Mutations in a minibinder designed against ZapB

The starting design was a 90-residue minibinder of four helices, directed against the cell division protein ZapB from Rhodospirillales. Structures and effects on binding were all obtained by computation, and none was measured.

Target sequence: MDRAFERLEGALSRLEKAVQVRGTTAAAGDGGDTAALRAENARLQTVTEEVKGRLDGAIGRLEKVLEG

Starting binder sequence: SEEEEIFSKLSKIANKHEGEISDEAAEAIISVGIQITEFIENLPPEHAKSFDDAVDALEKLAKKAKSKKARKRLLKYLKRLKKIIDIASN

This is the structural model for those sequences.
């Protein structure tokens, strides 16, 4: 149990910092290169799908534990 | 949308389960919370608000935790996540 809470604490702290960085690091947006924008979008989609897969797995494990 | 599917799954689980939850189930809730946190970290800020209902479903389950200590600690973290979602979506 304690290790699980430690992991959650770490994840929350990381998200809090990421939210603060977004608010203070306004990228001036030198996004004039369409190929670079497409590459970044593709990378974000890949990371999102990987994290979605892990989230679906965690939900499935929760459901299984509650059933049995 | 994917966010709505996640909420629908969690809401169904939370509404279906009636009894107390074990420590093993509480650890599974923590794992879901970690993955939601990481998912939001990798999304544009405007998408974070969509997870408010999913965290509510986790809170509903967490309130049924058998251990009072684990219940209080888990709810504290879930409330913290909701505050971050509110900040990120504004």
């Amino acid at each position: 149990m304690d290790r699980a809470f430690e992991r959650l604490e770490g994840a929350l702290s990381r998200l809090e910092k990421a939210v603060q960085v977004r608010g203070t690091t306004a990228a001036a947006g030198d996004g004039g290169d369409t190929a670079a924008l497409r590459a970044e979008n593709a990378r974000l989609q890949t990371v999102t799908e990987e994290v979605k897969g892990r989230l679906d797995g965690a939900i499935g494990r929760l459901e299984k534990v509650l059933e049995g | 949308s994917e966010e709505e599917e996640i909420f629908s799954k969690l809401s169904k689980i939370a509404n279906k389960h009636e009894g107390e939850i074990s420590d093993e189930a509480a650890e599974a809730i923590i794992s879901v919370g970690i993955q939601i946190t990481e998912f939001i970290e990798n999304l544009p800020p405007e998408h974070a608000k969509s997870f408010d209902d999913a965290v509510d479903a986790l809170e509903k389950l967490a309130k049924k935790a058998k251990s009072k200590k684990a219940r209080k600690r888990l709810l504290k973290y879930l409330k913290r996540l909701k505050k971050i979602i509110d900040i990120a979506s504004n």

The binder's second helix lay against two helical stretches of the target, one extending to Arg22 and the other from about Leu44 to Glu67. Its fourth helix flanked the former and its first helix the latter. Each mutant was made from the current lead, the best design up to that point, which was initially the starting design.

Ala25Val with Tyr77Ala appeared to have little effect on predicted binding. In the binder's second helix, Val25 packed against target Val65 and Leu66, which alanine had only grazed. In the fourth, Tyr77 had covered target Phe5, Leu8, Glu9 and Leu12 and hydrogen-bonded to Glu9, whereas Ala77 reached only Leu8. Binder Arg73 replaced Arg80 as the salt-bridge partner of target Glu9. Gains may have offset losses, and neither mutation was retained.

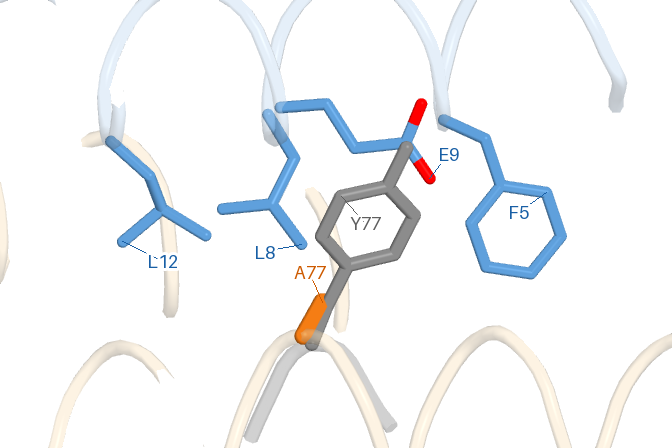
Tyr77Ala beside target Phe5, Leu8, Glu9 and Leu12, with the old side chain gray, the new one orange and target residues blue. In every panel, a dashed line is a polar contact in that particular model; the text follows the consensus of the predictions, so the two can differ.

The binder was next altered by Leu10Glu and Glu38Lys, and its predicted grip was greatly loosened. Leu10, in the first helix, had packed on target Ile59, and Glu38, in the second, had formed salt bridges with target Arg14 and Arg54. Neither replacement kept a steady contact, and binder residues 2, 6 and 9 also lost their partners. A charge against a nonpolar surface and a lysine facing arginines were both plausible causes.

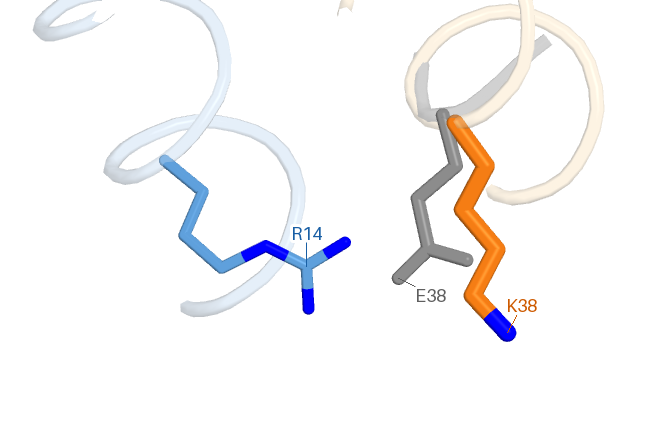
Glu38Lys and target Arg14, with the old binder superimposed on the new pose.

With Glu2Tyr and His17Gln, the binder was predicted to bind more tightly. At the start of the first helix, Glu2 had packed only on target Lys52. Tyr2 lay across target Lys52, Leu55 and Asp56, hydrogen-bonding to Asp56 and the Lys52 backbone. In the binder's following loop, Gln17 largely gave up the histidine's contact with target Leu66. The contacts suggested that tyrosine, offering both a ring and a hydroxyl, supplied the gain, although it was not tested alone. This mutant became the current lead.

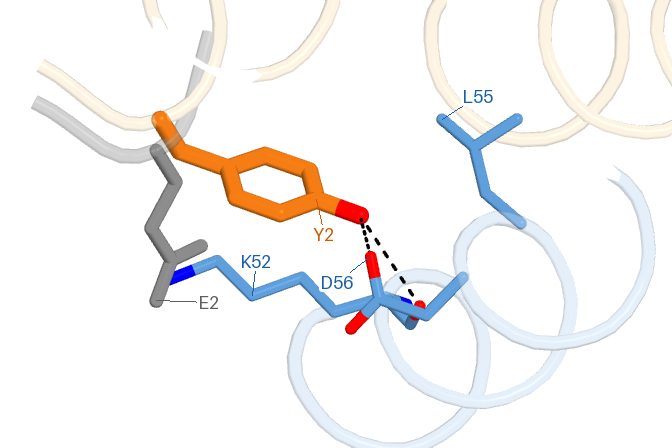
Glu2Tyr beside target Lys52, Leu55 and Asp56.

Given Glu27Asp and Ala28Gln in its second helix, the binder was expected to bind less well. The shorter Asp27 still touched target Met1 but lost the hydrogen bond to its backbone. Gln28 kept the alanine's contact with target Leu62 and added a hydrogen bond to target Arg61, yet binder Val32 no longer packed on Leu62. The new bond apparently did not repay these losses, and the pair was discarded.

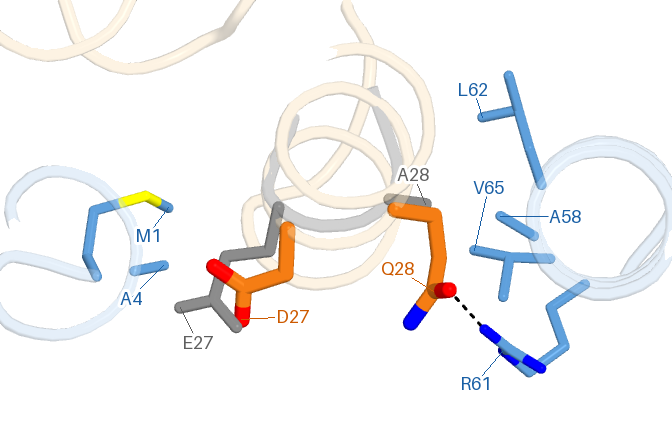
Ala28Gln and Glu27Asp near target Met1, Arg61 and Leu62.

Following Leu43Phe and Arg80Pro, the complex showed severely impaired predicted binding. Binder loop residue 43 exchanged a backbone hydrogen bond to target Arg22 for packing on target Val47, Thr48 and Val51. In the fourth helix, Arg80 had formed salt bridges with target Glu9 and Glu16, hydrogen-bonded to Ser13 and packed on Leu12. Proline kept none of this and, lacking an amide hydrogen, may also have strained the helix.

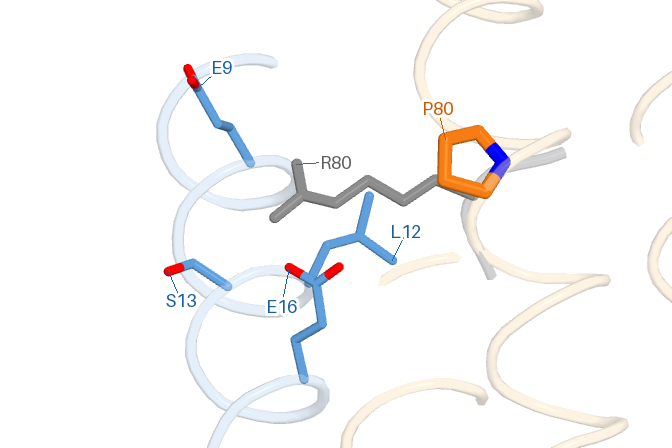
Arg80Pro opposite target Glu9, Leu12, Ser13 and Glu16.

Applied to the current lead, Ile40Val and Tyr77Lys were roughly neutral for predicted binding. Val40, in the second helix, packed on target Leu15 as isoleucine had. Lys77 preserved the tyrosine's packing on target Phe5, Leu8 and Leu12 and replaced its hydrogen bond to target Glu9 with a salt bridge. Together with the earlier alanine mutant, this suggested that no aromatic ring was required there. The lead was unchanged.

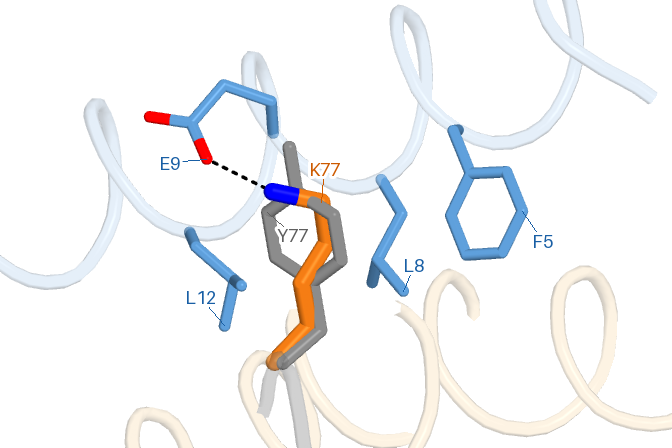
Tyr77Lys beside target Phe5, Leu8, Glu9 and Leu12.

Ile34Leu with Leu43Met appeared to impair binding in the prediction. Leu34, midway along the second helix, packed on target Arg7 and Leu8 just as isoleucine had, while Met43 lost the backbone hydrogen bond to target Arg22 and scarcely reached that residue. The lost bond or the altered branching at position 34 could have been responsible, and neither mutation was kept.

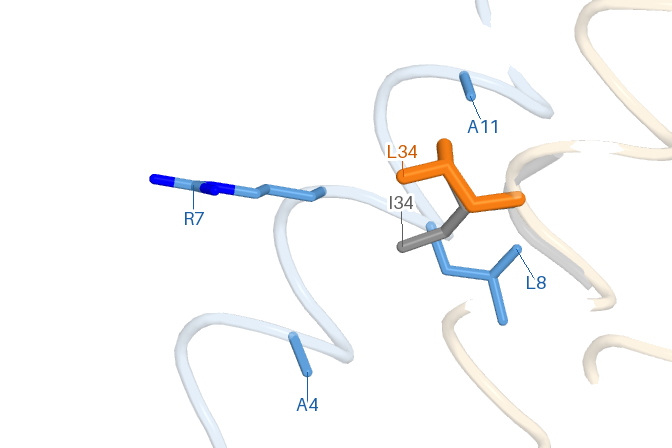
Ile34Leu near target Ala4, Arg7, Leu8 and Ala11.

When the binder was altered by Ile34Trp and Pro45Tyr, its computed grip loosened sharply. Trp34 gained no partners beyond target Arg7 and Leu8, and neighboring binder Gln35 lost its hydrogen bond to target Arg54. At the start of the third helix, Tyr45 packed on target Ala18, Val19 and Arg22, whereas proline had only brushed Arg22. The rings may have fitted poorly, but the contacts did not explain so large a decline.

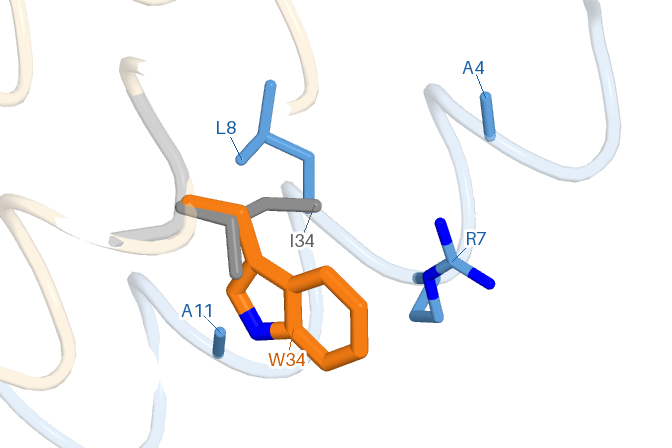
Ile34Trp near target Ala4, Arg7, Leu8 and Ala11.

With Leu58Trp and Ile87Tyr, the binder was predicted to bind less tightly. Leu58, in the third helix, had been marginally in contact with target Leu62, and tryptophan made no steady contact. Tyr87, near the end of the fourth helix, packed on target Val19 more fully than isoleucine had. However, binder Thr37 lost target Leu12, and binder Tyr77 lost target Phe5 and its hydrogen bond to Glu9. The added bulk may have shifted the binder's helices.

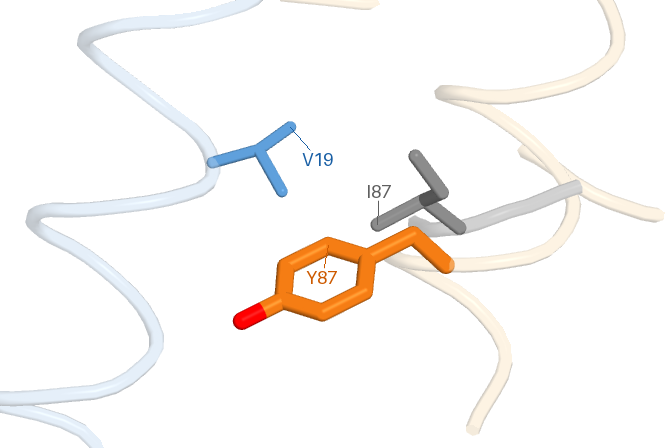
Ile87Tyr beside target Val19.

A binder given Lys9Arg and Phe39Tyr was expected to bind about as well as the current lead. In the first helix, Arg9 kept the lysine's packing on target Ile59 and added salt bridges with target Asp56 and Glu63. In the second, Tyr39 added target Thr48 to the phenylalanine's contacts with Val51 and Lys52, while binder Asn42 lost target Val47. These conservative changes were not carried forward.

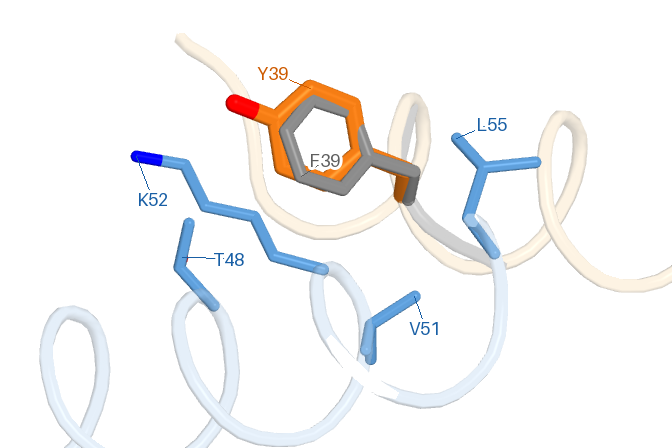
Phe39Tyr near target Thr48, Val51, Lys52 and Leu55.

Following Ile30Tyr and Ala88Met, modelled binding was greatly impaired. Ile30, in the second helix, had nestled against target Ala4, Phe5 and Leu8. Tyrosine lost Ala4, while binder Glu27 lost its hydrogen bond to target Met1 and binder Leu74 lost target Phe5. Near the binder's C-terminus, Met88 packed on target Val19 as alanine had, but binder Ile84 lost target Leu12. Either larger side chain might have pushed the surfaces apart.

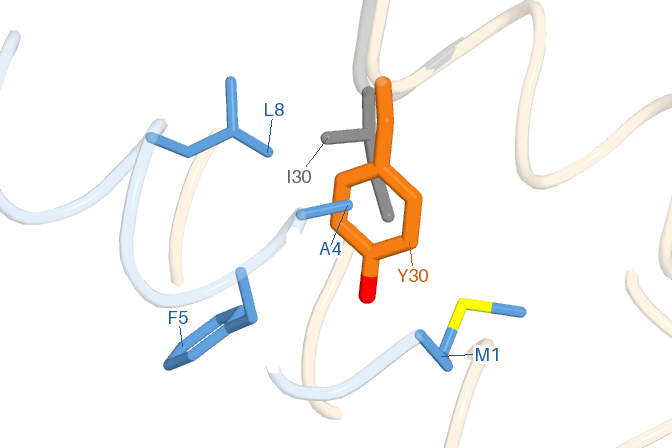
Ile30Tyr near target Met1, Ala4, Phe5 and Leu8.

Applied to the current lead, Gln35Asn and Thr37Ala favored predicted binding. Both shortened side chains in the middle of the second helix. Asn35 still packed on target Arg54 and Leu55 but lost the hydrogen bond to Arg54, and Ala37 only grazed target Ala11, Leu12 and Leu15, on which threonine had packed. Binder Ile34, Glu38 and Glu41 gained packing on target Ala11, Val51 and Ala18, respectively, although Glu38 lost its salt bridge to target Arg14. The smaller residues may have let the helix settle closer, and this mutant became the current lead.

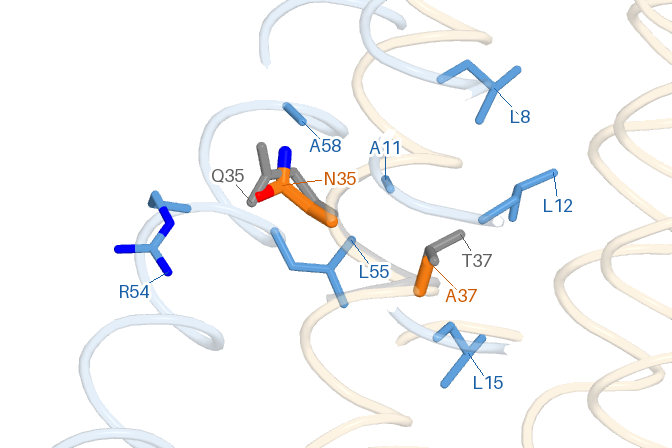
Gln35Asn and Thr37Ala near target Ala11, Leu12, Leu15, Arg54 and Leu55.

Asp23Met with Glu38Ile appeared to leave predicted binding essentially unchanged. At the start of the second helix, Met23 packed on target Met1, which aspartate had scarcely reached. Ile38 kept the glutamate's packing on target Val51 but gave up the salt bridge to target Arg54. That bridge thus seemed dispensable in this lead, unless the methionine compensated. The pair was not adopted.

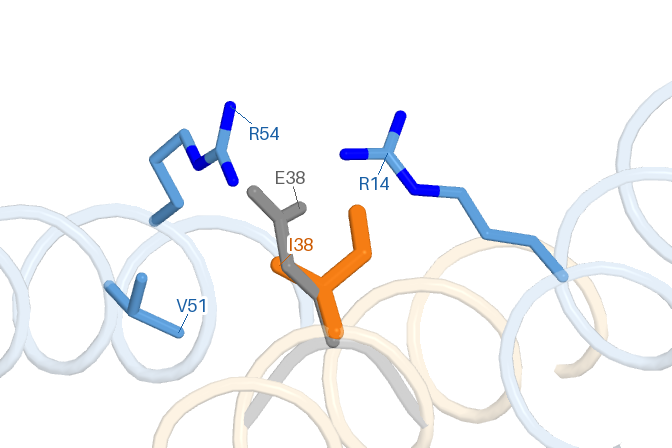
Glu38Ile near target Arg14, Val51 and Arg54.

The binder was then altered by Lys16Arg and Leu74Tyr, which markedly loosened its predicted grip. Residue 16, at the end of the first helix, remained on the fringe of the interface near target Glu67. In the fourth helix, Tyr74 added target Met1 to the leucine's contact with Phe5, but binder Ile34 lost target Ala11 and binder Leu61 lost target Leu66. The ring may have been too large for its place.

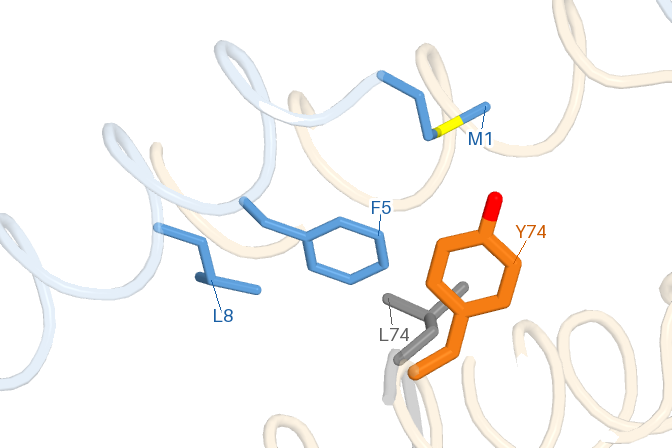
Leu74Tyr near target Met1, Phe5 and Leu8.

With Ile34Met and Glu41Trp, the binder was predicted to bind far less tightly. Met34 retained target Arg7 and Leu8 but lost Ala11. Toward the end of the second helix, Glu41 had packed on target Arg14 and Ala18 and formed a salt bridge with Arg14. Tryptophan lay on target Leu15 and Ala18 instead, and could not pair with the arginine's charge. Either loss may have contributed.

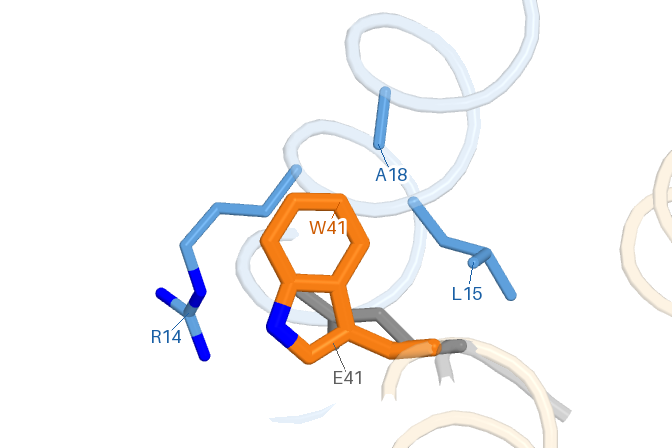
Glu41Trp near target Arg14, Leu15 and Ala18.

Given Lys16Arg and Ser31Trp, the binder was expected to bind much as before. Arg16 now formed a salt bridge with target Glu63. In the second helix, residue 31 traded a hydrogen bond to target Arg61 for packing on target Ala4 and Arg7, while binder Ile34 and Glu41 lost target Ala11 and Ala18, respectively. The lead was retained, but the tolerance of Lys16Arg here pointed to Leu74Tyr as the likelier cause of the earlier decline.

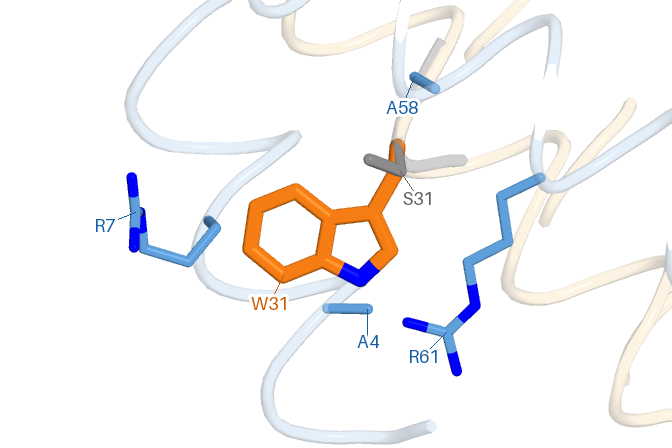
Ser31Trp near target Ala4, Arg7, Ala58 and Arg61.

Following Ile30Met and Arg80Ser, the complex showed much weaker predicted binding. Met30 kept the isoleucine's contacts with target Ala4, Phe5 and Leu8 and added Met1. Ser80 was too short to reach target Glu9, Ser13 or Glu16 and only skimmed Leu12. As with proline, losing the arginine's interactions was the most evident explanation, although neither replacement was tested alone.

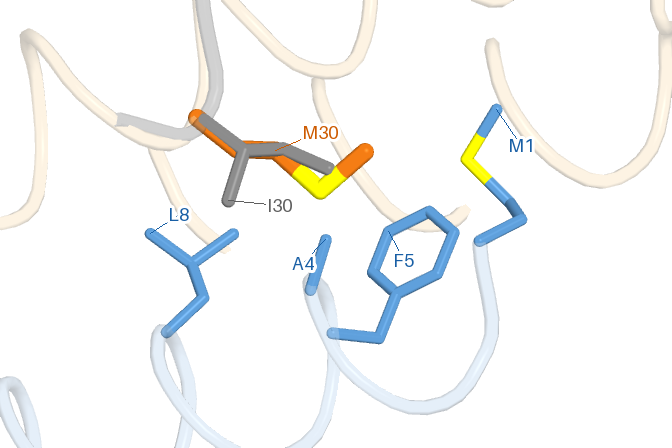
Ile30Met near target Met1, Ala4, Phe5 and Leu8.

The best design overall carried Glu2Tyr, His17Gln, Gln35Asn and Thr37Ala. It was predicted to bind better than the starting design, and its interface was modelled with confidence.

Final binder sequence: SYEEEIFSKLSKIANKQEGEISDEAAEAIISVGINIAEFIENLPPEHAKSFDDAVDALEKLAKKAKSKKARKRLLKYLKRLKKIIDIASN

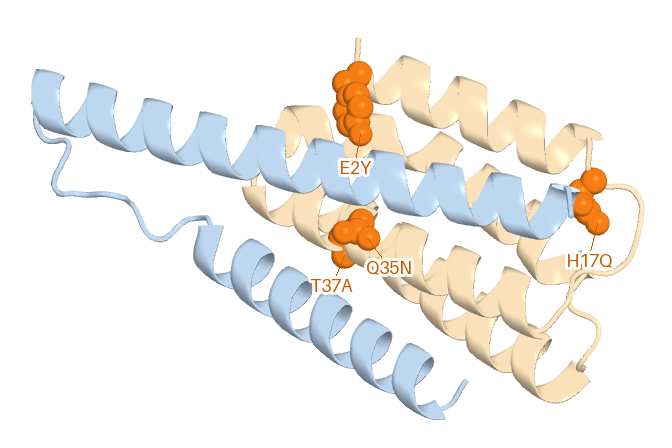
The final complex, with the target pale blue, the binder pale orange and side chains that differ from the start shown as orange spheres.

Because mutations came in pairs, the preferences of individual positions remained inferences. Against the target's N-terminal helix, the predictions favored moderately sized aliphatic binder residues, namely Ile30, Ile34 and Leu74, around target Phe5 and Leu8. They also favored binder Arg80 facing target Glu9 and Glu16, binder Glu41 facing target Arg14, and binder Glu27 reaching the target Met1 backbone. Along the other helical stretch, they favored binder Tyr2 across target Lys52, Leu55 and Asp56, and nonpolar residues such as binder Leu10 and Val32 against target Ile59. Between the stretches, the smaller binder pair Asn35 and Ala37 was preferred, while binder positions 9, 16, 31, 39, 40 and 77 tolerated the substitutions tried.

The predictions argued against aromatic rings at binder positions 30, 34, 41 and 74, against removing Arg80, and against combining an acid at position 10 with a base at position 38. Overall, they favored a close fit and complementary charges over added bulk.